# Side-chain changes in a minibinder against a PNPLA domain-containing protein

The target was a PNPLA domain-containing protein from Chloracidobacterium.

Target sequence: MPALRLTEPVSLALAAGGARGVAHVGALEALVAHGFRIREIVGSSVGALIAAYYAGVGLSLDEMRALGLGLASRHLLAWAAARRAPRFAQGYFRRRAGIVPEYLERLERASGRQLCHGVERIGLLAFDAVSGREILLHSEMPDFPLADATRGAVAIPFVYPARELRLGGRRLRLSDAGGRNRLPIEYLFAAPFAPRQIIVSDIANRLAHRRENAAKVEAWQARYPEMPIQVVTPDALGRGMLLYRQKDLADLVASGRAATEALLQGAPRPPSD

Starting minibinder sequence: MSKEDFIKYVKLNSKLLKMLENDDDTKEEIKDILYKIYKIRKKNFPDEDLDFDKMLEKIFGRGFY

The predicted pose of the binder on its target:
């Protein structure tokens, strides 16, 4: 497999996995600390959330870590309850959702702004019930709807309501595509993306899913034999999506960093200047 | 949604959040409450095509080890 090059920009593919997505923050921390420039990010489910907050809102990695470690299952389920509660009870559930409402407001305020941290393009995968197909909402689209795309990408079926929006006169009904496509690497190989090298962060919690993701990556590597495509696999096996213990999140972040650091030990180091 | 269903929905979700806050619940107790919430949701939001087993899978996740 071709080696990563510190002199070339990285395109990230961030896998679906609910709360296990804090491992992506650990991977990002290791990549940035090693000096890689992250130019493109595509994400499914929580991977889209990470792309949106890192590149769209521009959160520091320290803030993303604190956010990820501070979210509890009760906050996420309170938000789900608020979305369906009668109007008189919505405030009660919103107050129990922790920082979720605040961070959704920050996402809304970031819409229409330039991307941060040197990231040039993001792609947020969703499923559109109107067309019956996956749709990648990407930052090169006219009037890219960052907040709606992000909220749609993480609208987990059976937990959260779908996100309805209009885009270019089309009605869309977006929901989380993570069950259909856990690892949206294929979108890096289509316009407007232009990868030079790819890092995949795979947070699958089942060995069967890990094998499926690996086979998908191998198929793309075979089509582009000169493209460096490397997979980091944080220790996420057996971990849940929305029901989890807070202390398990720190282990996931550490696992994402460690898996990435192990991968990077074989990468050529940059000149100091 | 009827007034009776509204009251049940609020009470069940409030109980669920208290169970999660106190960290003293079994998965079985959580599943029982989620099933009651599911029945109210299925009745009042039929366009969601709600499936209880798939809802549990999204919430709990599946560990194979």
């Amino acid at each position: 497999m071709p080696a990563l090059r510190l002199t070339e920009p990285v395109s990230l593919a961030l896998a679906a996995g609910g709360a296990r997505g804090v491992a992506h923050v650990g991977a990002l921390e290791a990549l940035v600390a090693h000096g890689f420039r992250i130019r493109e990010i595509v994400g499914s489910s929580v991977g889209a959330l990470i792309a949106a907050y890192y590149a769209g809102v521009g959160l520091s990695l320290d803030e993303m870590r604190a956010l990820g470690l501070g979210l509890a299952s009760r906050h996420l389920l309170a938000w789900a309850a608020a979305r369906r509660a009668p109007r008189f009870a919505q405030g009660y559930f919103r107050r129990r959702a922790g920082i979720v409402p605040e961070y959704l407001e920050r996402l809304e305020r970031a819409s229409g702004r330039q991307l941060c941290h040197g990231v040039e393009r993001i792609g947020l995968l969703a499923f559109d019930a109107v067309s019956g197909r996956e749709i990648l909402l990407h930052s090169e689209m006219p009037d890219f709807p960052l907040a709606d795309a992000t909220r749609g990408a993480v609208a987990i079926p059976f937990v959260y309501p779908a996100r309805e929006l209009r885009l270019g006169g089309r009605r869309l009904r977006l929901s989380d595509a993570g069950g259909r496509n856990r690892l949206p690497i294929e979108y890096l190989f289509a316009a407007p993306f232009a990868p030079r090298q790819i890092i995949v962060s795979d947070i699958a919690n089942r060995l069967a899913h890990r094998r499926e993701n690996a086979a998908k990556v191998e198929a793309w590597q075979a089509r582009y034999p000169e493209m460096p495509i490397q997979v980091v696999t944080p220790d996420a096996l057996g971990r849940g999506m929305l029901l989890y213990r807070q202390k398990d999140l720190a282990d996931l972040v550490a696992s994402g960093r460690a898996a990435t650091e192990a991968l990077l030990q074989g990468a050529p180091r940059p000149p100091s200047d | 949604m009827s007034k009776e269903d509204f009251i049940k929905y609020v009470k069940l979700n409030s109980k669920l959040l208290k169970m999660l806050e106190n960290d003293d619940d079994t998965k079985e107790e959580i599943k029982d409450i989620l099933y009651k919430i599911y029945k109210i949701r299925k009745k009042n939001f039929p366009d969601e095509d709600l499936d209880f087993d798939k809802m549990l899978e999204k919430i709990f996740g599946r560990g194979f080890y």

Every structure here was predicted, and every binding outcome was computed from those predictions, with nothing measured.

## I59L

The first mutant, I59L, scored below the starting design, which remained the reference. In the binder's third helix, Ile59 had rested against target Leu243 and formed backbone-to-backbone hydrogen bonds with Leu242 and Leu243. With leucine, the binder could not be placed reliably. Both side chains are hydrophobic and alike in size, so the position of the branch may have mattered.

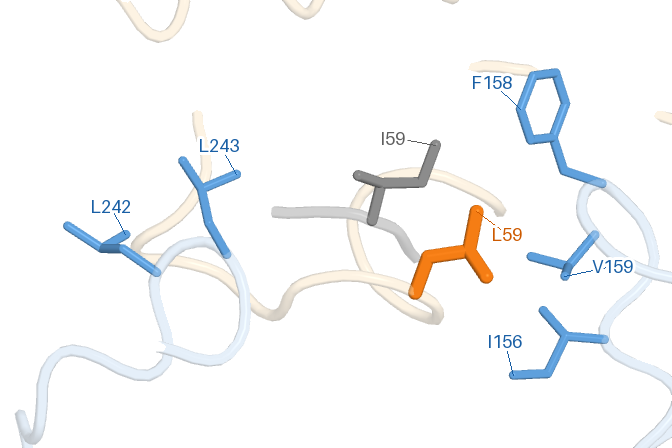
I59L, with the old side chain in gray, the new one in orange, and target Ile156, Phe158, Val159, Leu242 and Leu243 in blue. Throughout, dashed lines are the polar contacts of just the one model drawn; the text goes by what most predictions agree on, which may be fewer bonds.

## Y9I+R62Q

With Y9I+R62Q, computed binding went down, and neither change was kept. Binder Tyr9, in the first helix, had lain against target Arg84 and Ala85, while binder loop residue Arg62 sat near the like-charged target Arg206. Losing the aromatic ring may have outweighed any relief of repulsion, but the mutant's pose was uncertain and neither change was tested alone.

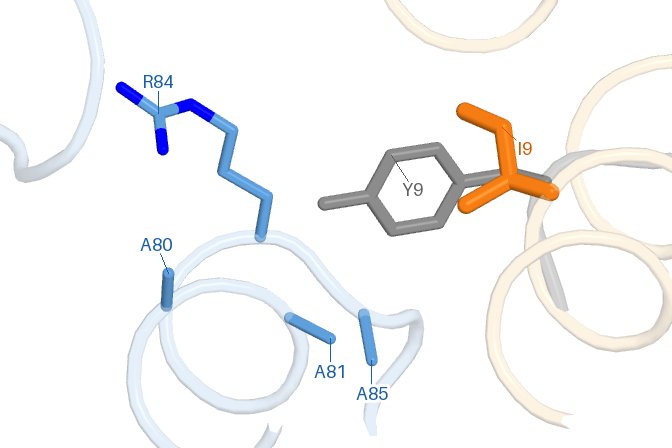
Y9I laid onto the earlier pose, beside target Ala80, Ala81, Arg84 and Ala85.

## R41Q

R41Q was predicted to be harmless but no improvement, so the reference stayed. Arg41, in the binder's second helix, had touched target Arg84 despite their shared charge and hydrogen-bonded to the backbone of target Phe158. Glutamine kept the Arg84 contact while losing both the repulsion and the hydrogen bond, effects that perhaps cancelled.

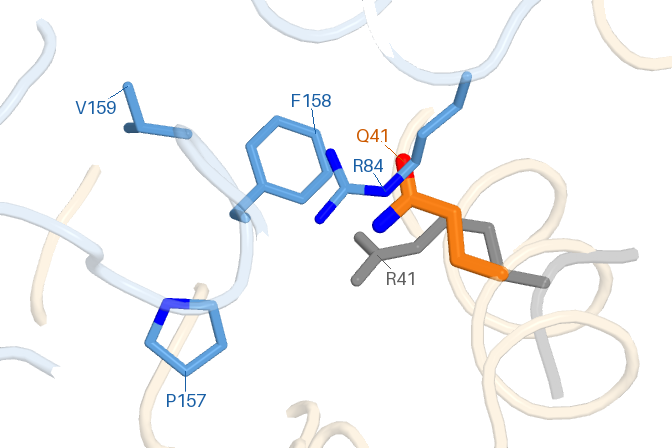
R41Q near target Arg84, Pro157, Phe158 and Val159.

## E21D+E48D

The mutant E21D+E48D was less likely to bind, by the model, and was set aside. Binder Glu21, in the first helix, had leaned on target Arg74, and binder Glu48, in a loop, had formed a salt bridge with target Arg84. Aspartate keeps the charge but reaches one carbon less far. No dependable pose emerged to show what that did at either site.

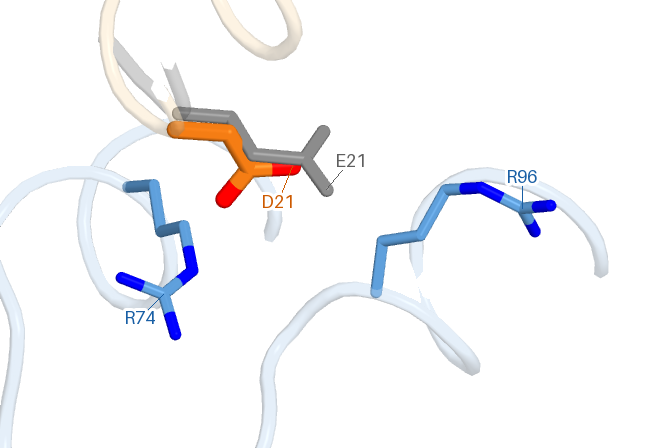
E21D from the double mutant, with target Arg74 and Arg96.

## E21D

On its own, E21D scored above the reference and replaced it. Binder Asp21 stayed against target Arg74 and now formed a salt bridge with it, although the gain may simply have reflected a better fit for a shorter side chain. The result also pointed to E48D as the likely problem in the preceding pair.

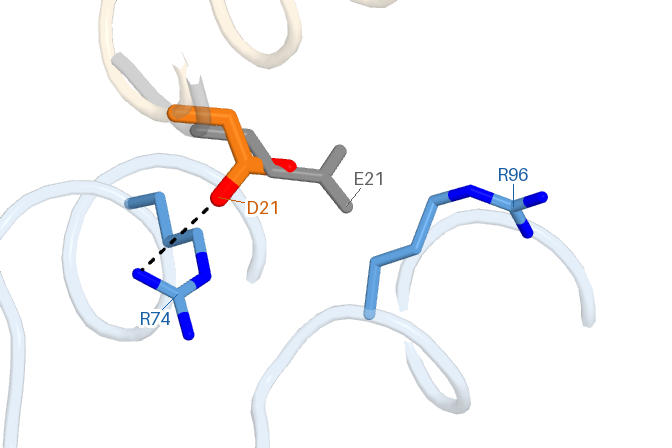
E21D alone, with target Arg74 and Arg96.

## D51E

D51E was predicted to be very harmful and was dropped. Asp51, in the loop before the binder's third helix, had only grazed target Phe158, yet adding one carbon left the binder without a convincing placement. So faint a contact did not explain so large a loss.

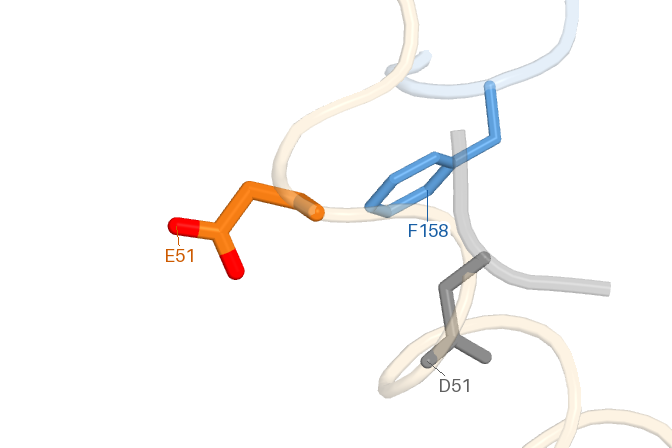
D51E laid onto the earlier pose, next to target Phe158.

## F64D

With F64D, computed binding went up sharply, and this mutant became the reference. Phe64, in the binder's tail, had made no lasting contact, whereas Asp64 settled against target Gly179 and formed a backbone hydrogen bond with Arg182. Binder Gly63 and Tyr65 gained backbone hydrogen bonds with target Arg206 and Arg20 respectively, and Tyr65 also met target Asp176. A small acidic residue plausibly suited this arginine-rich patch and helped the whole tail settle.

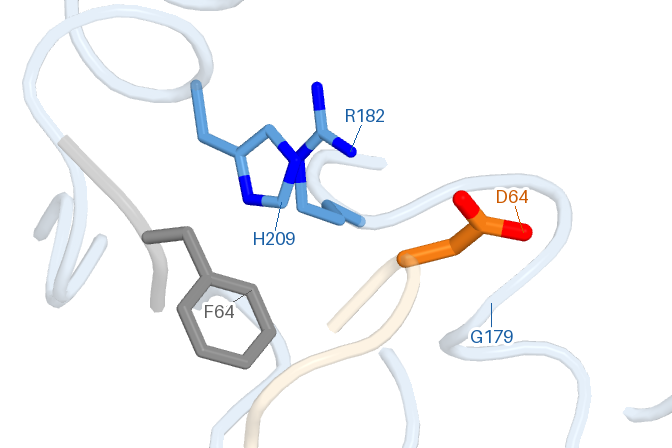
F64D, with the old binder laid onto the new pose, near target Gly179, Arg182 and His209.

## L17F+R41K

Next came L17F+R41K, which scored far below the reference and was discarded. Leu17, in the binder's first helix, had nestled among target Arg74, Leu77, Ala78, Phe93 and Arg96, where phenylalanine may have been too bulky. Lysine kept the charge of binder Arg41 but lacked its branched hydrogen-bonding tip. With no trustworthy pose, the blame could not be divided.

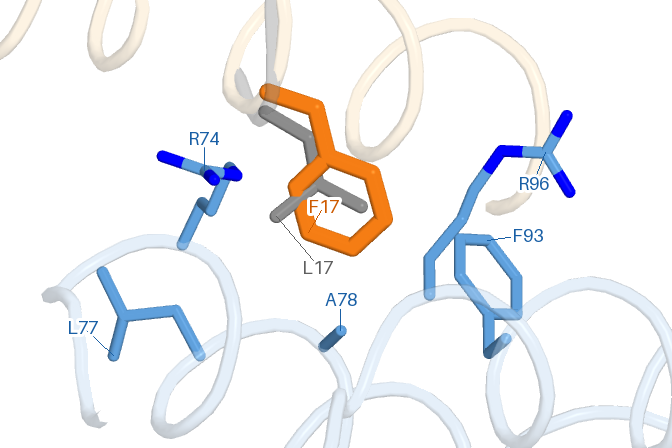
L17F laid onto the earlier pose, among target Arg74, Leu77, Ala78, Phe93 and Arg96.

## R41M

R41M made the design much less likely to bind, by the model, so binder Arg41 stayed. Its contacts with target Arg84 and Phe158 gave way to an uncertain pose. Losing the hydrogen bond seemed an insufficient reason, since glutamine had lost it harmlessly in an earlier reference. The position may instead have needed a polar side chain.

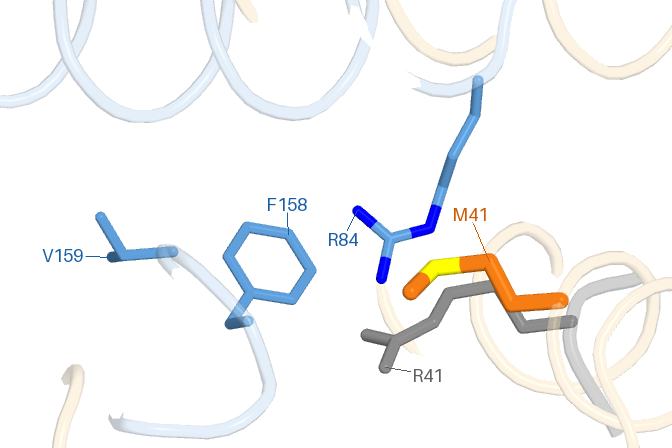
R41M beside target Arg84, Phe158 and Val159.

## F6S+D25Y

The pair F6S+D25Y was predicted to be helpful, and both changes were carried forward. In the binder's first helix, Ser6 kept phenylalanine's contact with target Pro86, and Val10 newly reached target Phe88. Binder loop residue Asp25 had lacked a steady partner, while Tyr25 just brushed target Leu243. The tail's hydrogen bonds to target Arg206 and Arg20 disappeared, so the contacts gave no clear explanation, and neither change could be credited alone.

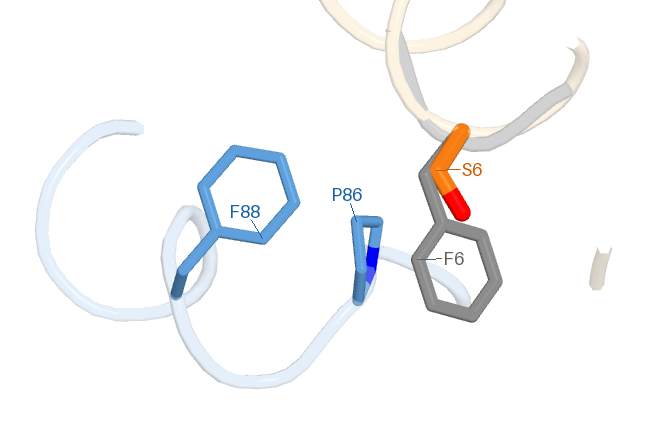
F6S next to target Pro86 and Phe88.

## L17R

L17R sent computed binding steeply down, and the reference held. Binder Leu17 had sat against the hydrophobic target residues Leu77, Ala78 and Phe93, flanked by Arg74 and Arg96. The mutant had no well-defined placement, but arginine would presumably have spoiled that packing and brought another positive charge between the flanking ones.

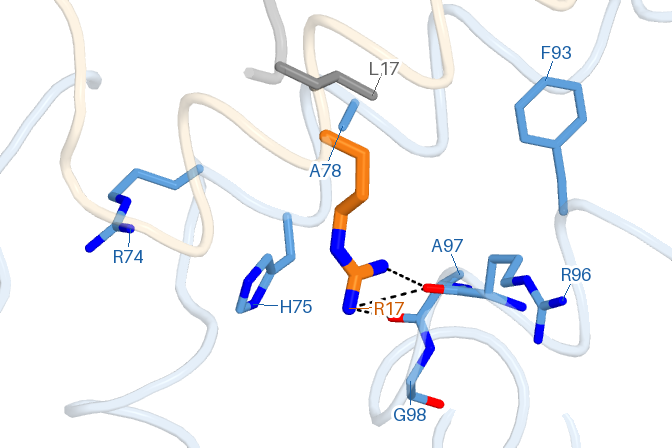
L17R amid target residues including Arg74, Ala78, Phe93 and Arg96.

## D21A

D21A scored about level with the reference and was not adopted. Binder Asp21 had packed and formed a salt bridge with target Arg74, which alanine hardly reached. The bridge therefore seemed dispensable, and aspartate's earlier advantage may have come from removing the longer glutamate.

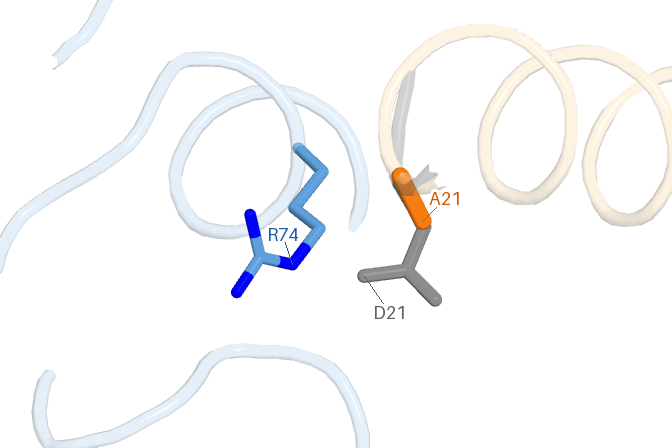
D21A beside target Arg74.

## L50Q

The L50Q mutant was more likely to bind, by the model, and took over as the reference. Binder Leu50 had pressed on target Phe158, while Gln50 only skimmed it. In the same binder loop, however, Asp49 and Asp51 now met that ring, and Glu48 reached target Pro161. A polar residue here may have let the loop lie more closely along the target.

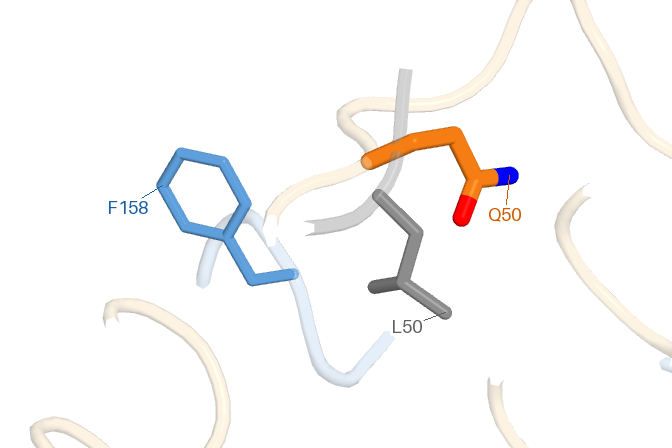
L50Q beside target Phe158.

## E48R+D49L

E48R+D49L was predicted to be strongly harmful and was rejected. Binder Glu48 had touched target Pro161 and formed a salt bridge with Arg84, whereas Arg48 lost both and sat near the like-charged target Arg173. Binder Leu49 also gave up aspartate's contacts with target Pro157 and Phe158. Charge reversal was a plausible cause, though the two changes were not separated.

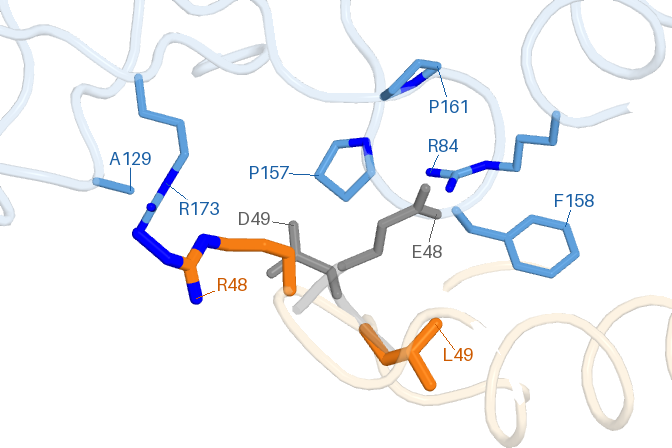
E48R+D49L with target residues including Arg84, Pro157, Phe158, Pro161 and Arg173.

## F45N+G63Y

For F45N+G63Y, computed binding went far down, leaving the reference in place. Binder loop residue Phe45 had lain against target Arg84, and binder Gly63 had formed a backbone hydrogen bond with target Arg206, present again in this reference. Neither replacement held a steady contact. Aromatic rings pack well against arginine, and glycine allows unusual backbone turns, so either loss could have mattered.

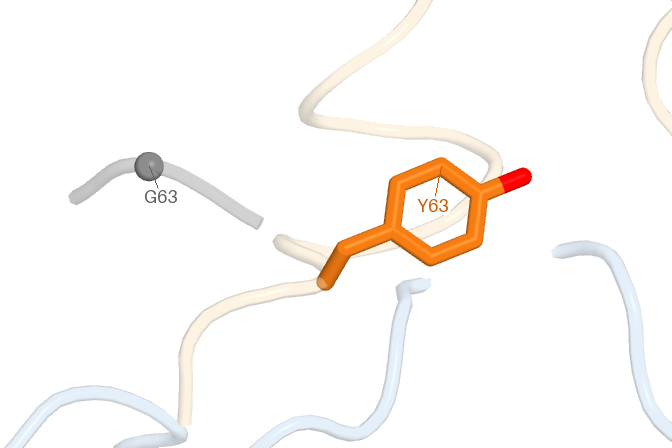
G63Y, with the old binder laid onto the new pose and no target residue near enough to draw.

## F6S+E21D+D25Y+L50Q+F64D

The best design overall combined F6S+E21D+D25Y+L50Q+F64D. It scored far above the start, with a confidently predicted interface.

Final sequence: MSKEDSIKYVKLNSKLLKMLDNDDYTKEEIKDILYKIYKIRKKNFPDEDQDFDKMLEKIFGRGDY

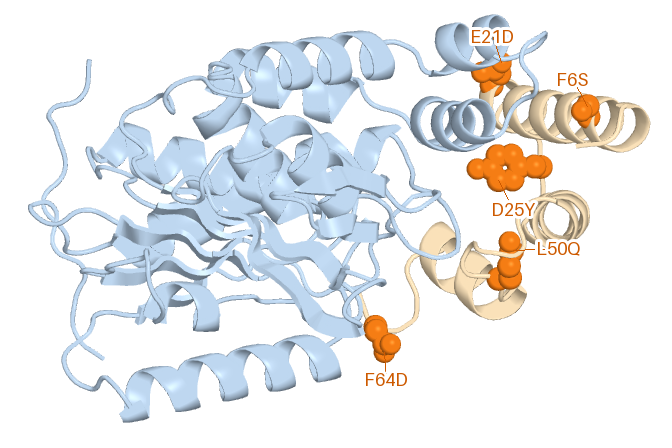
The final complex, with the target in pale blue, the binder in pale orange, and side chains that differ from the start as orange spheres.

What did this target want from a binder? In the first helix, the predictions favored a medium-sized hydrophobic residue, Leu17, against target Leu77 and Phe93, supported by binder Tyr9, Val10 and Asn13, with a short side chain at position 21. Around target Arg84, they favored a binder with polar Arg41, aromatic Phe45 and the long, acidic Glu48, the last two judged only from paired changes.

Further along the binder, the predictions favored polar Gln50 and short Asp51 near target Phe158, and beta-branched Ile59 by target Leu242 and Leu243. In the tail, they favored small, acidic Asp64 between Gly63 and Tyr65.

By the model, the changes to avoid were arginine at binder position 17, methionine at 41, and even the conservative-looking D51E and I59L. Paired changes also cautioned against a ring at 17, a shortened or positive side chain at 48, loss of the rings at 9 and 45, and bulk at 63.